A tyrosine on a helix, flanked by an isoleucine and a lysine, marks the site on our target, an acylphosphatase from Alphaproteobacteria. The binder is a nanobody, numbered sequentially along its chain. Every structure and outcome here is a prediction, untested by experiment.

The target sequence: MISDITTFSIEVKGRVQGVGYRAWVEKTAKNFDLVGWVMNCEDKSVRIKISGKKKNIKMFLIECYKGPIFSNVQDVKANETSFKKFKGFEIRF

The starting nanobody: QVQLQESGGGLVQAGGSLRLSCAVSGITEPVGLVYWYRQAPGKQRELVAIILGEFLNKYADSAKGRFTISRDNTKNTVYLQMDNLKPEDTAVYYCNAYLEKTYYWGQGTQVTVSS

Computed backbone of the complex, before any changes:
């Protein structure tokens, strides 16, 4: 039950900057009881670090591939890392 | 135009195995998000398995430990390996791909497991 708390590092590629993606990620993470951060990267990708129940992270990843209505997600890459604690979810600049 | 074609269904005795294929055509890049569903007569369609990219697979409880979803991006094909089949696995199996805000469905392939 509680033993499946973990952390994922995620990279999202496509038309994902300037389309409300980071705000959508924050809302979606909150809906799945996940904490961490999201930021735009210089290579036009979006990077996310997320912690919570692995079951919820998997559902979150599927949603990241769908994205908000004006985005066009081409690829999502994700890998599990060692657990990292976060106080909430933040958008980093 | 995106099209999905399932194959690999058929009649098999309980305890047997089948591998279903979902070939995706009309795309320039491998489709990232693919689902397998099944629908038994008189029942609602139910999720069986999900594959996202090369890093995530998820299974319904009824499929865990017996079914394996995988992909071959050189053929733009997603597979469902079904082992230790049971009569309750009898259903039409559908693949479903998500691409550019649209869901695409195949026509389905019949799996029949006799006792």

All replacements are in the binder. Each variant is built on the best design so far, the reference, and compared with it.

## Positions 35 and 103

Binder Y35 grazes target I62 and K66, and Y103 hydrogen-bonds to K66. How does Y35H+Y103L change binding?

It sharply erodes predicted binding, and no reliable pose emerges. Leucine cannot make the tyrosine's hydrogen bond, though histidine may share the blame.

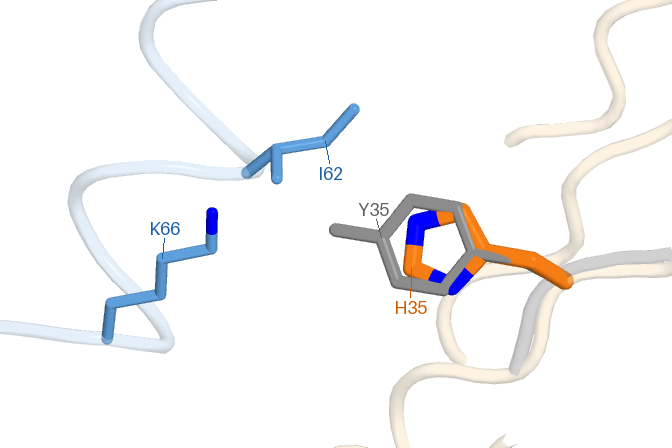
Y35H beside target I62 and K66, with the old side chain gray, the new one orange and target residues blue. Each close-up shows one of several predicted models, with close polar atoms joined by dashes; the text follows the consensus of the predictions, so the two can differ.

## Positions 33 and 57

Binder L33 rests against target I62 and Y65, while N57 makes a backbone hydrogen bond to target K58. Does L33S+N57V leave binding unchanged?

No, predicted binding drops steeply, and the binder's placement becomes uncertain. Serine probably offers too little nonpolar surface, and valine might disturb the backbone.

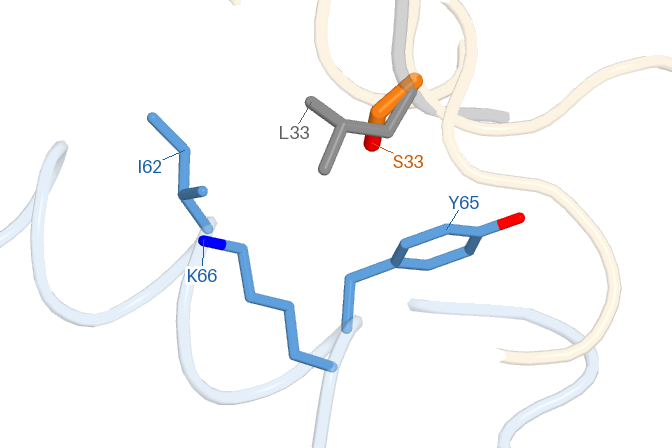
L33S, laid onto the reference pose, near target I62, Y65 and K66.

## Positions 33 and 103

How does L33W+Y103L affect the favourability of binding, given that L33 meets target I62 and Y65, and Y103 bonds to target K66?

The computed favourability falls a long way, with no trustworthy complex. Tryptophan may crowd the helix, but the missing hydroxyl at 103 could also explain this.

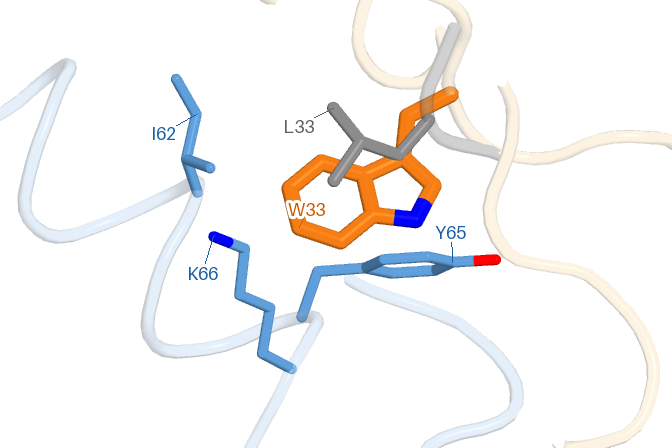
L33W, laid onto the reference pose, near target I62, Y65 and K66.

## Threonine at 33, leucine at 103

If we make L33T+Y103L, altering those same contacts with target I62, Y65 and K66, do we lose affinity?

Yes, predicted affinity falls heavily, and the pose is unresolved. Threonine is shorter and more polar than leucine, but with Y103L present we cannot judge it alone.

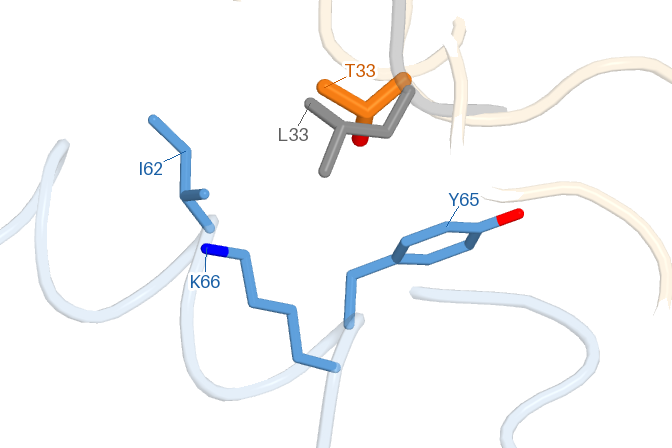
L33T, laid onto the reference pose, near target I62, Y65 and K66.

## Positions 52 and 103

Binder L52 lies against target L61, I62 and Y65, and Y103 bonds to target K66. What does L52P+Y103F do to binding?

It greatly weakens modelled binding, leaving no dependable pose. Proline may distort CDR2, while phenylalanine keeps the ring but lacks the bonding hydroxyl.

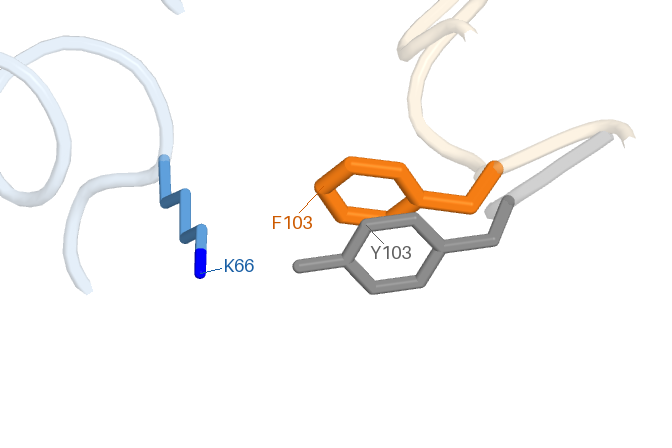
Y103F, laid onto the reference pose, beside target K66.

## Positions 35 and 52

Binder Y35 brushes target I62 and K66, while L52 covers L61, I62 and Y65. Does Y35L+L52I leave binding as it is?

No, predicted binding is far poorer, and the binder finds no clear position. Both new residues are nonpolar, so shape may matter: isoleucine branches closer to the backbone, and leucine lacks tyrosine's ring.

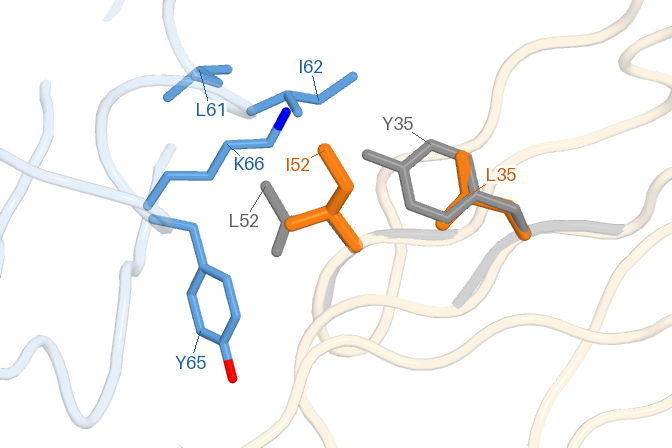
L52I and Y35L, laid onto the reference pose, near target L61, I62, Y65 and K66.

## Positions 55 and 56

Binder F55 contacts target L61, V76 and A78, and L56 contacts target K58 and L61. How is the favourability of binding affected by F55W+L56W?

It goes far down in the prediction, with no credible pose. Neighbouring tryptophans may be too bulky where the target's helix meets its strand.

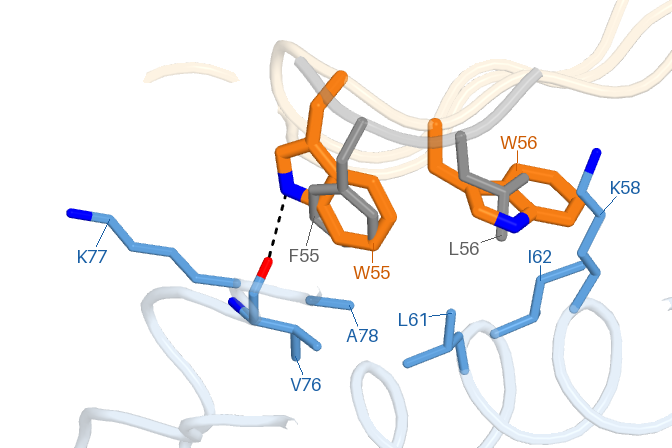
F55W and L56W near target K58, L61, I62, V76, K77 and A78.

## Positions 30 and 58

Binder P30 has no steady contact, and binder K58 only skims target M59. If we make P30I+K58D, do we lose affinity?

No, we gain a great deal of predicted affinity, and this variant becomes the reference. Binder D58 forms a salt bridge with target K58, plausibly turning repulsion into attraction. I30 makes no steady contact, though it could contribute through the loop's shape.

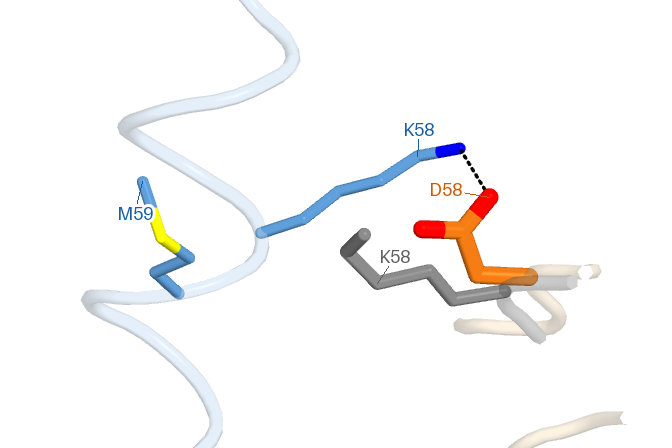
Binder K58D beside target K58 and M59.

## Positions 32 and 55

Binder G32 makes a backbone hydrogen bond to target Y65, and F55 spans target L61, V76, K77 and A78. How does G32F+F55V change binding?

It boosts predicted binding, so both replacements are carried forward. F32 leans on Y65, while V55 keeps only L61 and V76. Binder L56 shifts from target L61 to I62, and binder K101 gains target I69. Covering Y65 may help, as may a smaller residue at 55.

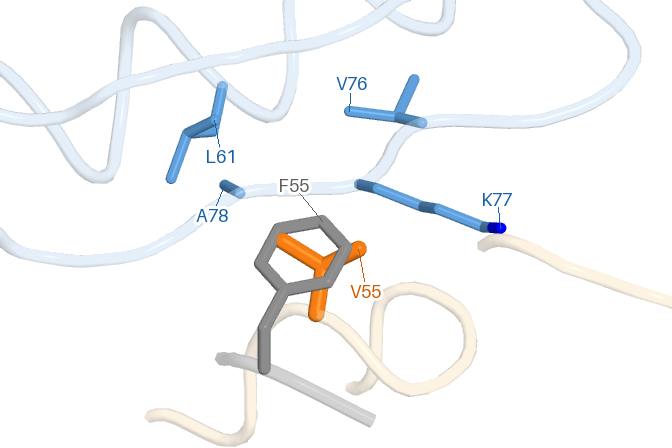
F55V near target L61, V76, K77 and A78.

## Positions 56 and 98

Binder L56 sits against target K58 and I62, and Y98 against target Y65 and K66. Does L56R+Y98F leave binding unchanged?

No, computed binding declines sharply, and no pose is convincing. Arginine would bring positive charge close to target K58, and losing the hydroxyl at 98 may add a cost.

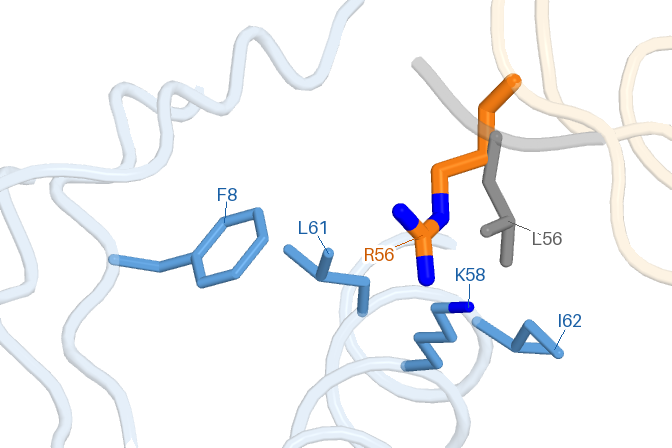
L56R near target F8, K58, L61 and I62.

## Positions 32 and 34

Binder F32 touches target Y65, whereas V34 has no steady contact. What happens to the favourability of binding with F32K+V34A?

It goes up in the model, giving a new reference. K32 still lies along Y65, and adds a hydrogen bond to the target's Q74 backbone and a salt bridge with D75. These probably outweigh the contacts lost by binder L52 (with I62) and V55 (with L61 and V76). A34 makes no steady contact, so its share is unknown.

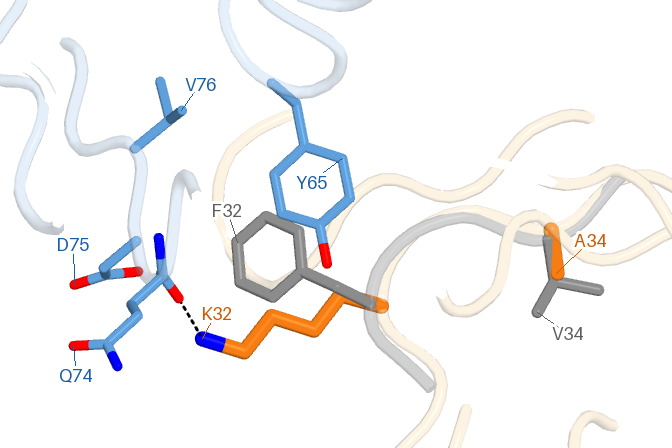
F32K and V34A with target Y65, Q74, D75 and V76.

## Positions 33 and 98

Binder L33 now nestles among target I62, Y65 and K66, with Y98 also against Y65 and K66. Does L33D+Y98F cost us affinity?

Yes, predicted affinity plunges, and the complex cannot be placed reliably. Despite the nearby lysine, aspartate probably suits this largely nonpolar patch poorly.

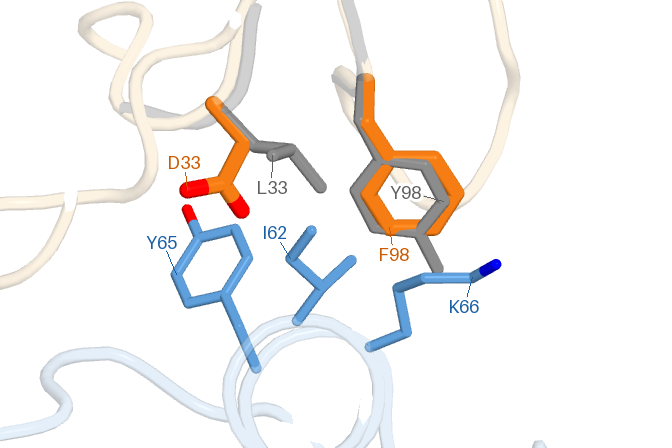
L33D and Y98F, laid onto the reference pose, near target I62, Y65 and K66.

## Positions 58 and 98

Binder D58 pairs with target K58, and Y98 covers target Y65 and K66. How does D58Y+Y98R alter binding?

It severely erodes predicted binding. Y58 touches target M59 with no salt bridge, and R98 keeps only K66. Binder K101 trades backbone bonds with target K66 and P68 for one with I69. Both replacements make the charge less suited to a lysine-bearing helix, a likely cause.

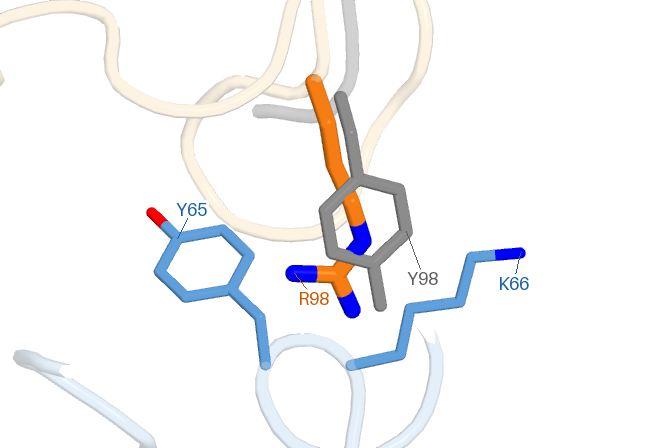
Y98R beside target Y65 and K66.

## Positions 33 and 35

Binder L33 reaches target I62, Y65 and K66, while Y35 just grazes I62. Is binding unchanged by L33V+Y35F?

No, modelled binding is much weaker. V33 keeps only Y65, although F35 settles against I62. Binder L52 and V55 gain contacts, but I50 and L56 leave I62, and K32 loses its bridge to target D75. Valine may be too short to hold the arrangement.

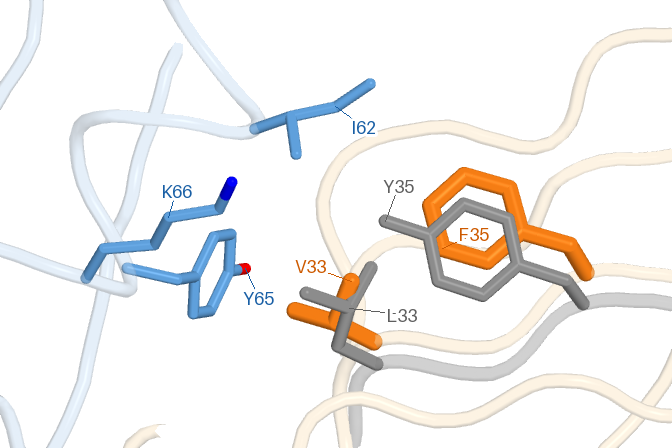
L33V and Y35F near target I62, Y65 and K66.

## Positions 33 and 50

Binder L33 and I50 both touch target I62, and L33 also meets Y65 and K66. How does L33I+I50V affect the favourability of binding?

It is predicted to fall steeply. I33 retains only Y65, and V50 has no steady contact. Binder L52 gains I62 and V55 gains V76, but L56 loses I62, and K32 lets go of target Q74 and D75. Leucine's shape, and not just its size, may matter.

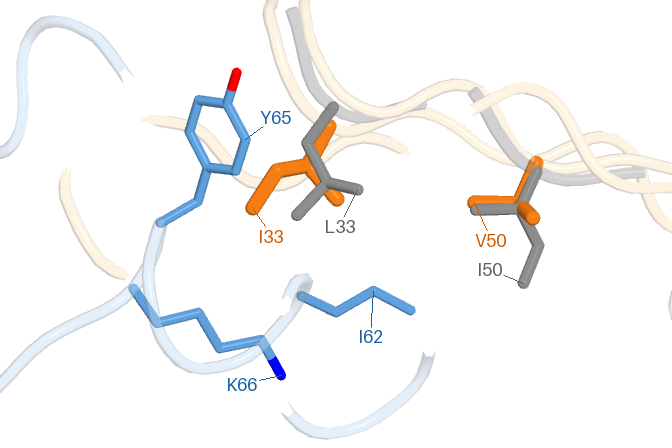
L33I and I50V near target I62, Y65 and K66.

## Positions 32 and 98

Binder K32 engages target Y65, Q74 and D75, and Y98 lies on Y65 and K66. If we make K32D+Y98V, do we lose affinity?

Yes, expected affinity collapses, with no believable pose. Aspartate would probably repel D75, and valine cannot match an aromatic ring's coverage.

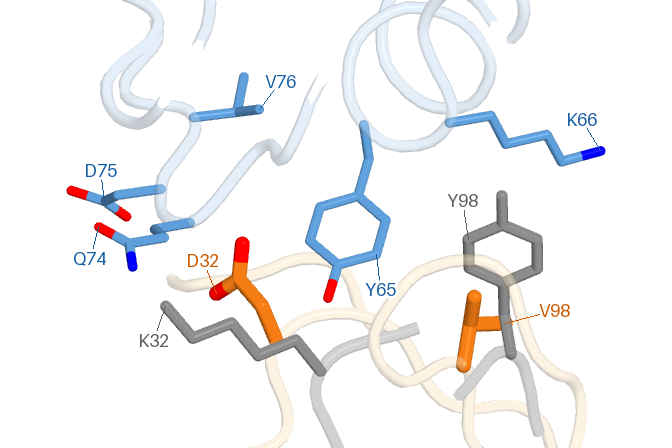
K32D and Y98V near target Y65, K66, Q74, D75 and V76.

## Tyrosine at 58, phenylalanine at 98

Binder D58 bridges to target K58, and Y98 contacts target Y65 and K66. What does D58Y+Y98F do to binding?

It erodes predicted binding, though less than D58Y+Y98R does. Y58 has no steady contact, while F98 keeps both partners. The lost salt bridge probably explains the decline. Since these two variants differ only at 98, the model prefers phenylalanine to arginine there.

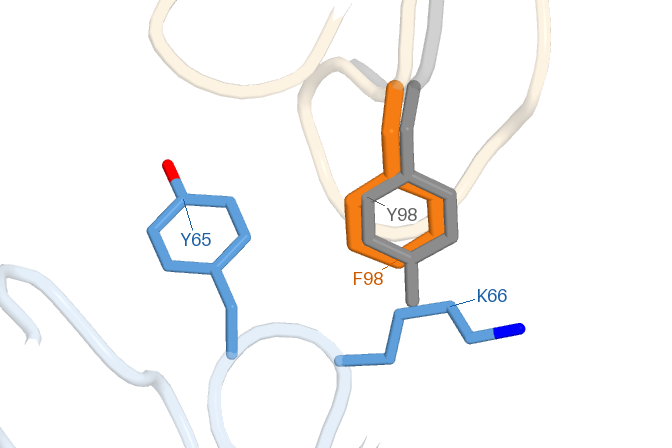
Y98F beside target Y65 and K66.

## Positions 33 and 55

Binder L33 contacts target I62, Y65 and K66, and V55 now rests on target K77 and A78. Does L33I+V55I leave binding unchanged?

No, computed binding drops greatly. I55 adds target L61, Y65 and V76, and binder L52 gains I62, yet I33 keeps only Y65. As with L33I+I50V, L56 loses I62 and K32 loses Q74 and D75, which points toward the shared L33I.

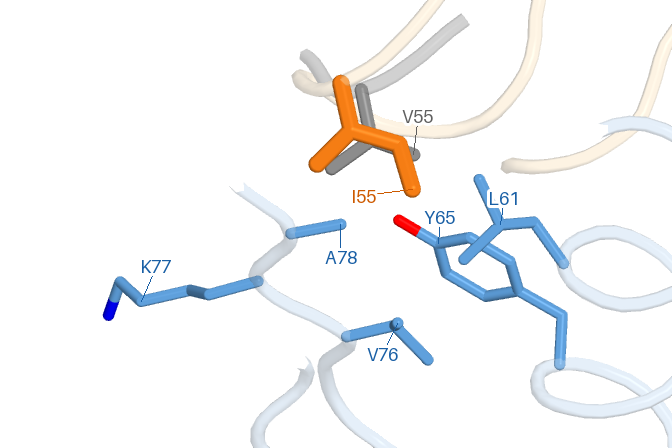
V55I near target L61, Y65, V76, K77 and A78.

## Positions 98 and 103

Binder Y98 lies against target Y65 and K66, and Y103 hydrogen-bonds to K66. How is the favourability of binding affected by Y98E+Y103Q?

It goes far down in the prediction. E98 touches K66 without a salt bridge and loses Y65, Q103 makes no steady contact, and binder K101 loses its bond to the target's S71 backbone. Complementary charge apparently cannot substitute for these tyrosines.

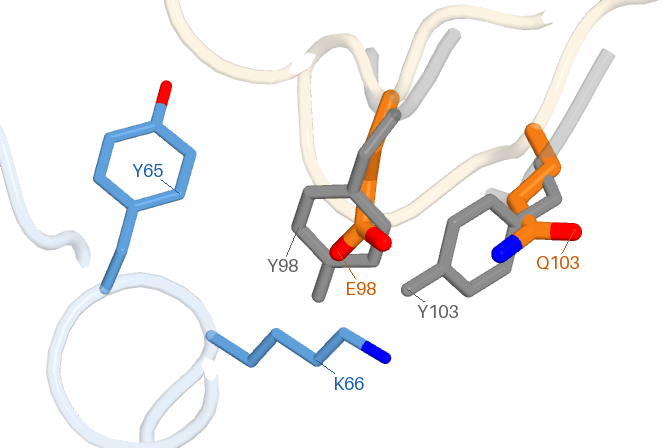
Y98E and Y103Q beside target Y65 and K66.

## What the target wants

The best design carries P30I+G32K+V34A+F55V+K58D. It has a confidently modelled interface and is predicted to bind far better than the start.

Its sequence: QVQLQESGGGLVQAGGSLRLSCAVSGITEIVKLAYWYRQAPGKQRELVAIILGEVLNDYADSAKGRFTISRDNTKNTVYLQMDNLKPEDTAVYYCNAYLEKTYYWGQGTQVTVSS

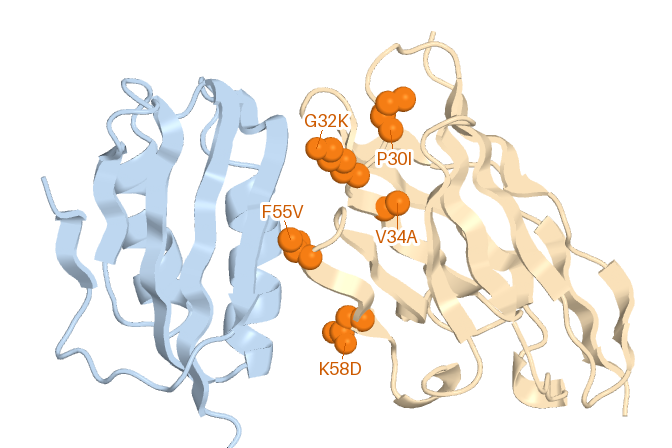
The final complex, with the target pale blue, the binder pale orange and side chains that differ from the start as orange spheres.

The predictions favor nonpolar cover over target I62 and Y65, supplied by binder L33, I50, L52 and L56, with an aromatic ring at 98 against Y65 and K66. Valine suffices at 55, beside target K77 and A78.

Around that core, they favor well-placed charges and hydrogen bonds: aspartate at binder 58 for target K58, lysine at 32 for target Q74 and D75, and tyrosine at 103 for target K66. Binder K101, never varied, bonds to the target's backbone at K66, P68 and S71.

Because replacements come in pairs, individual blame remains an inference. Still, the predictions argue against replacing L33 or Y103, even with close relatives, and against paired tryptophans at 55 and 56, positive charge facing the target's lysines, or negative charge facing its D75.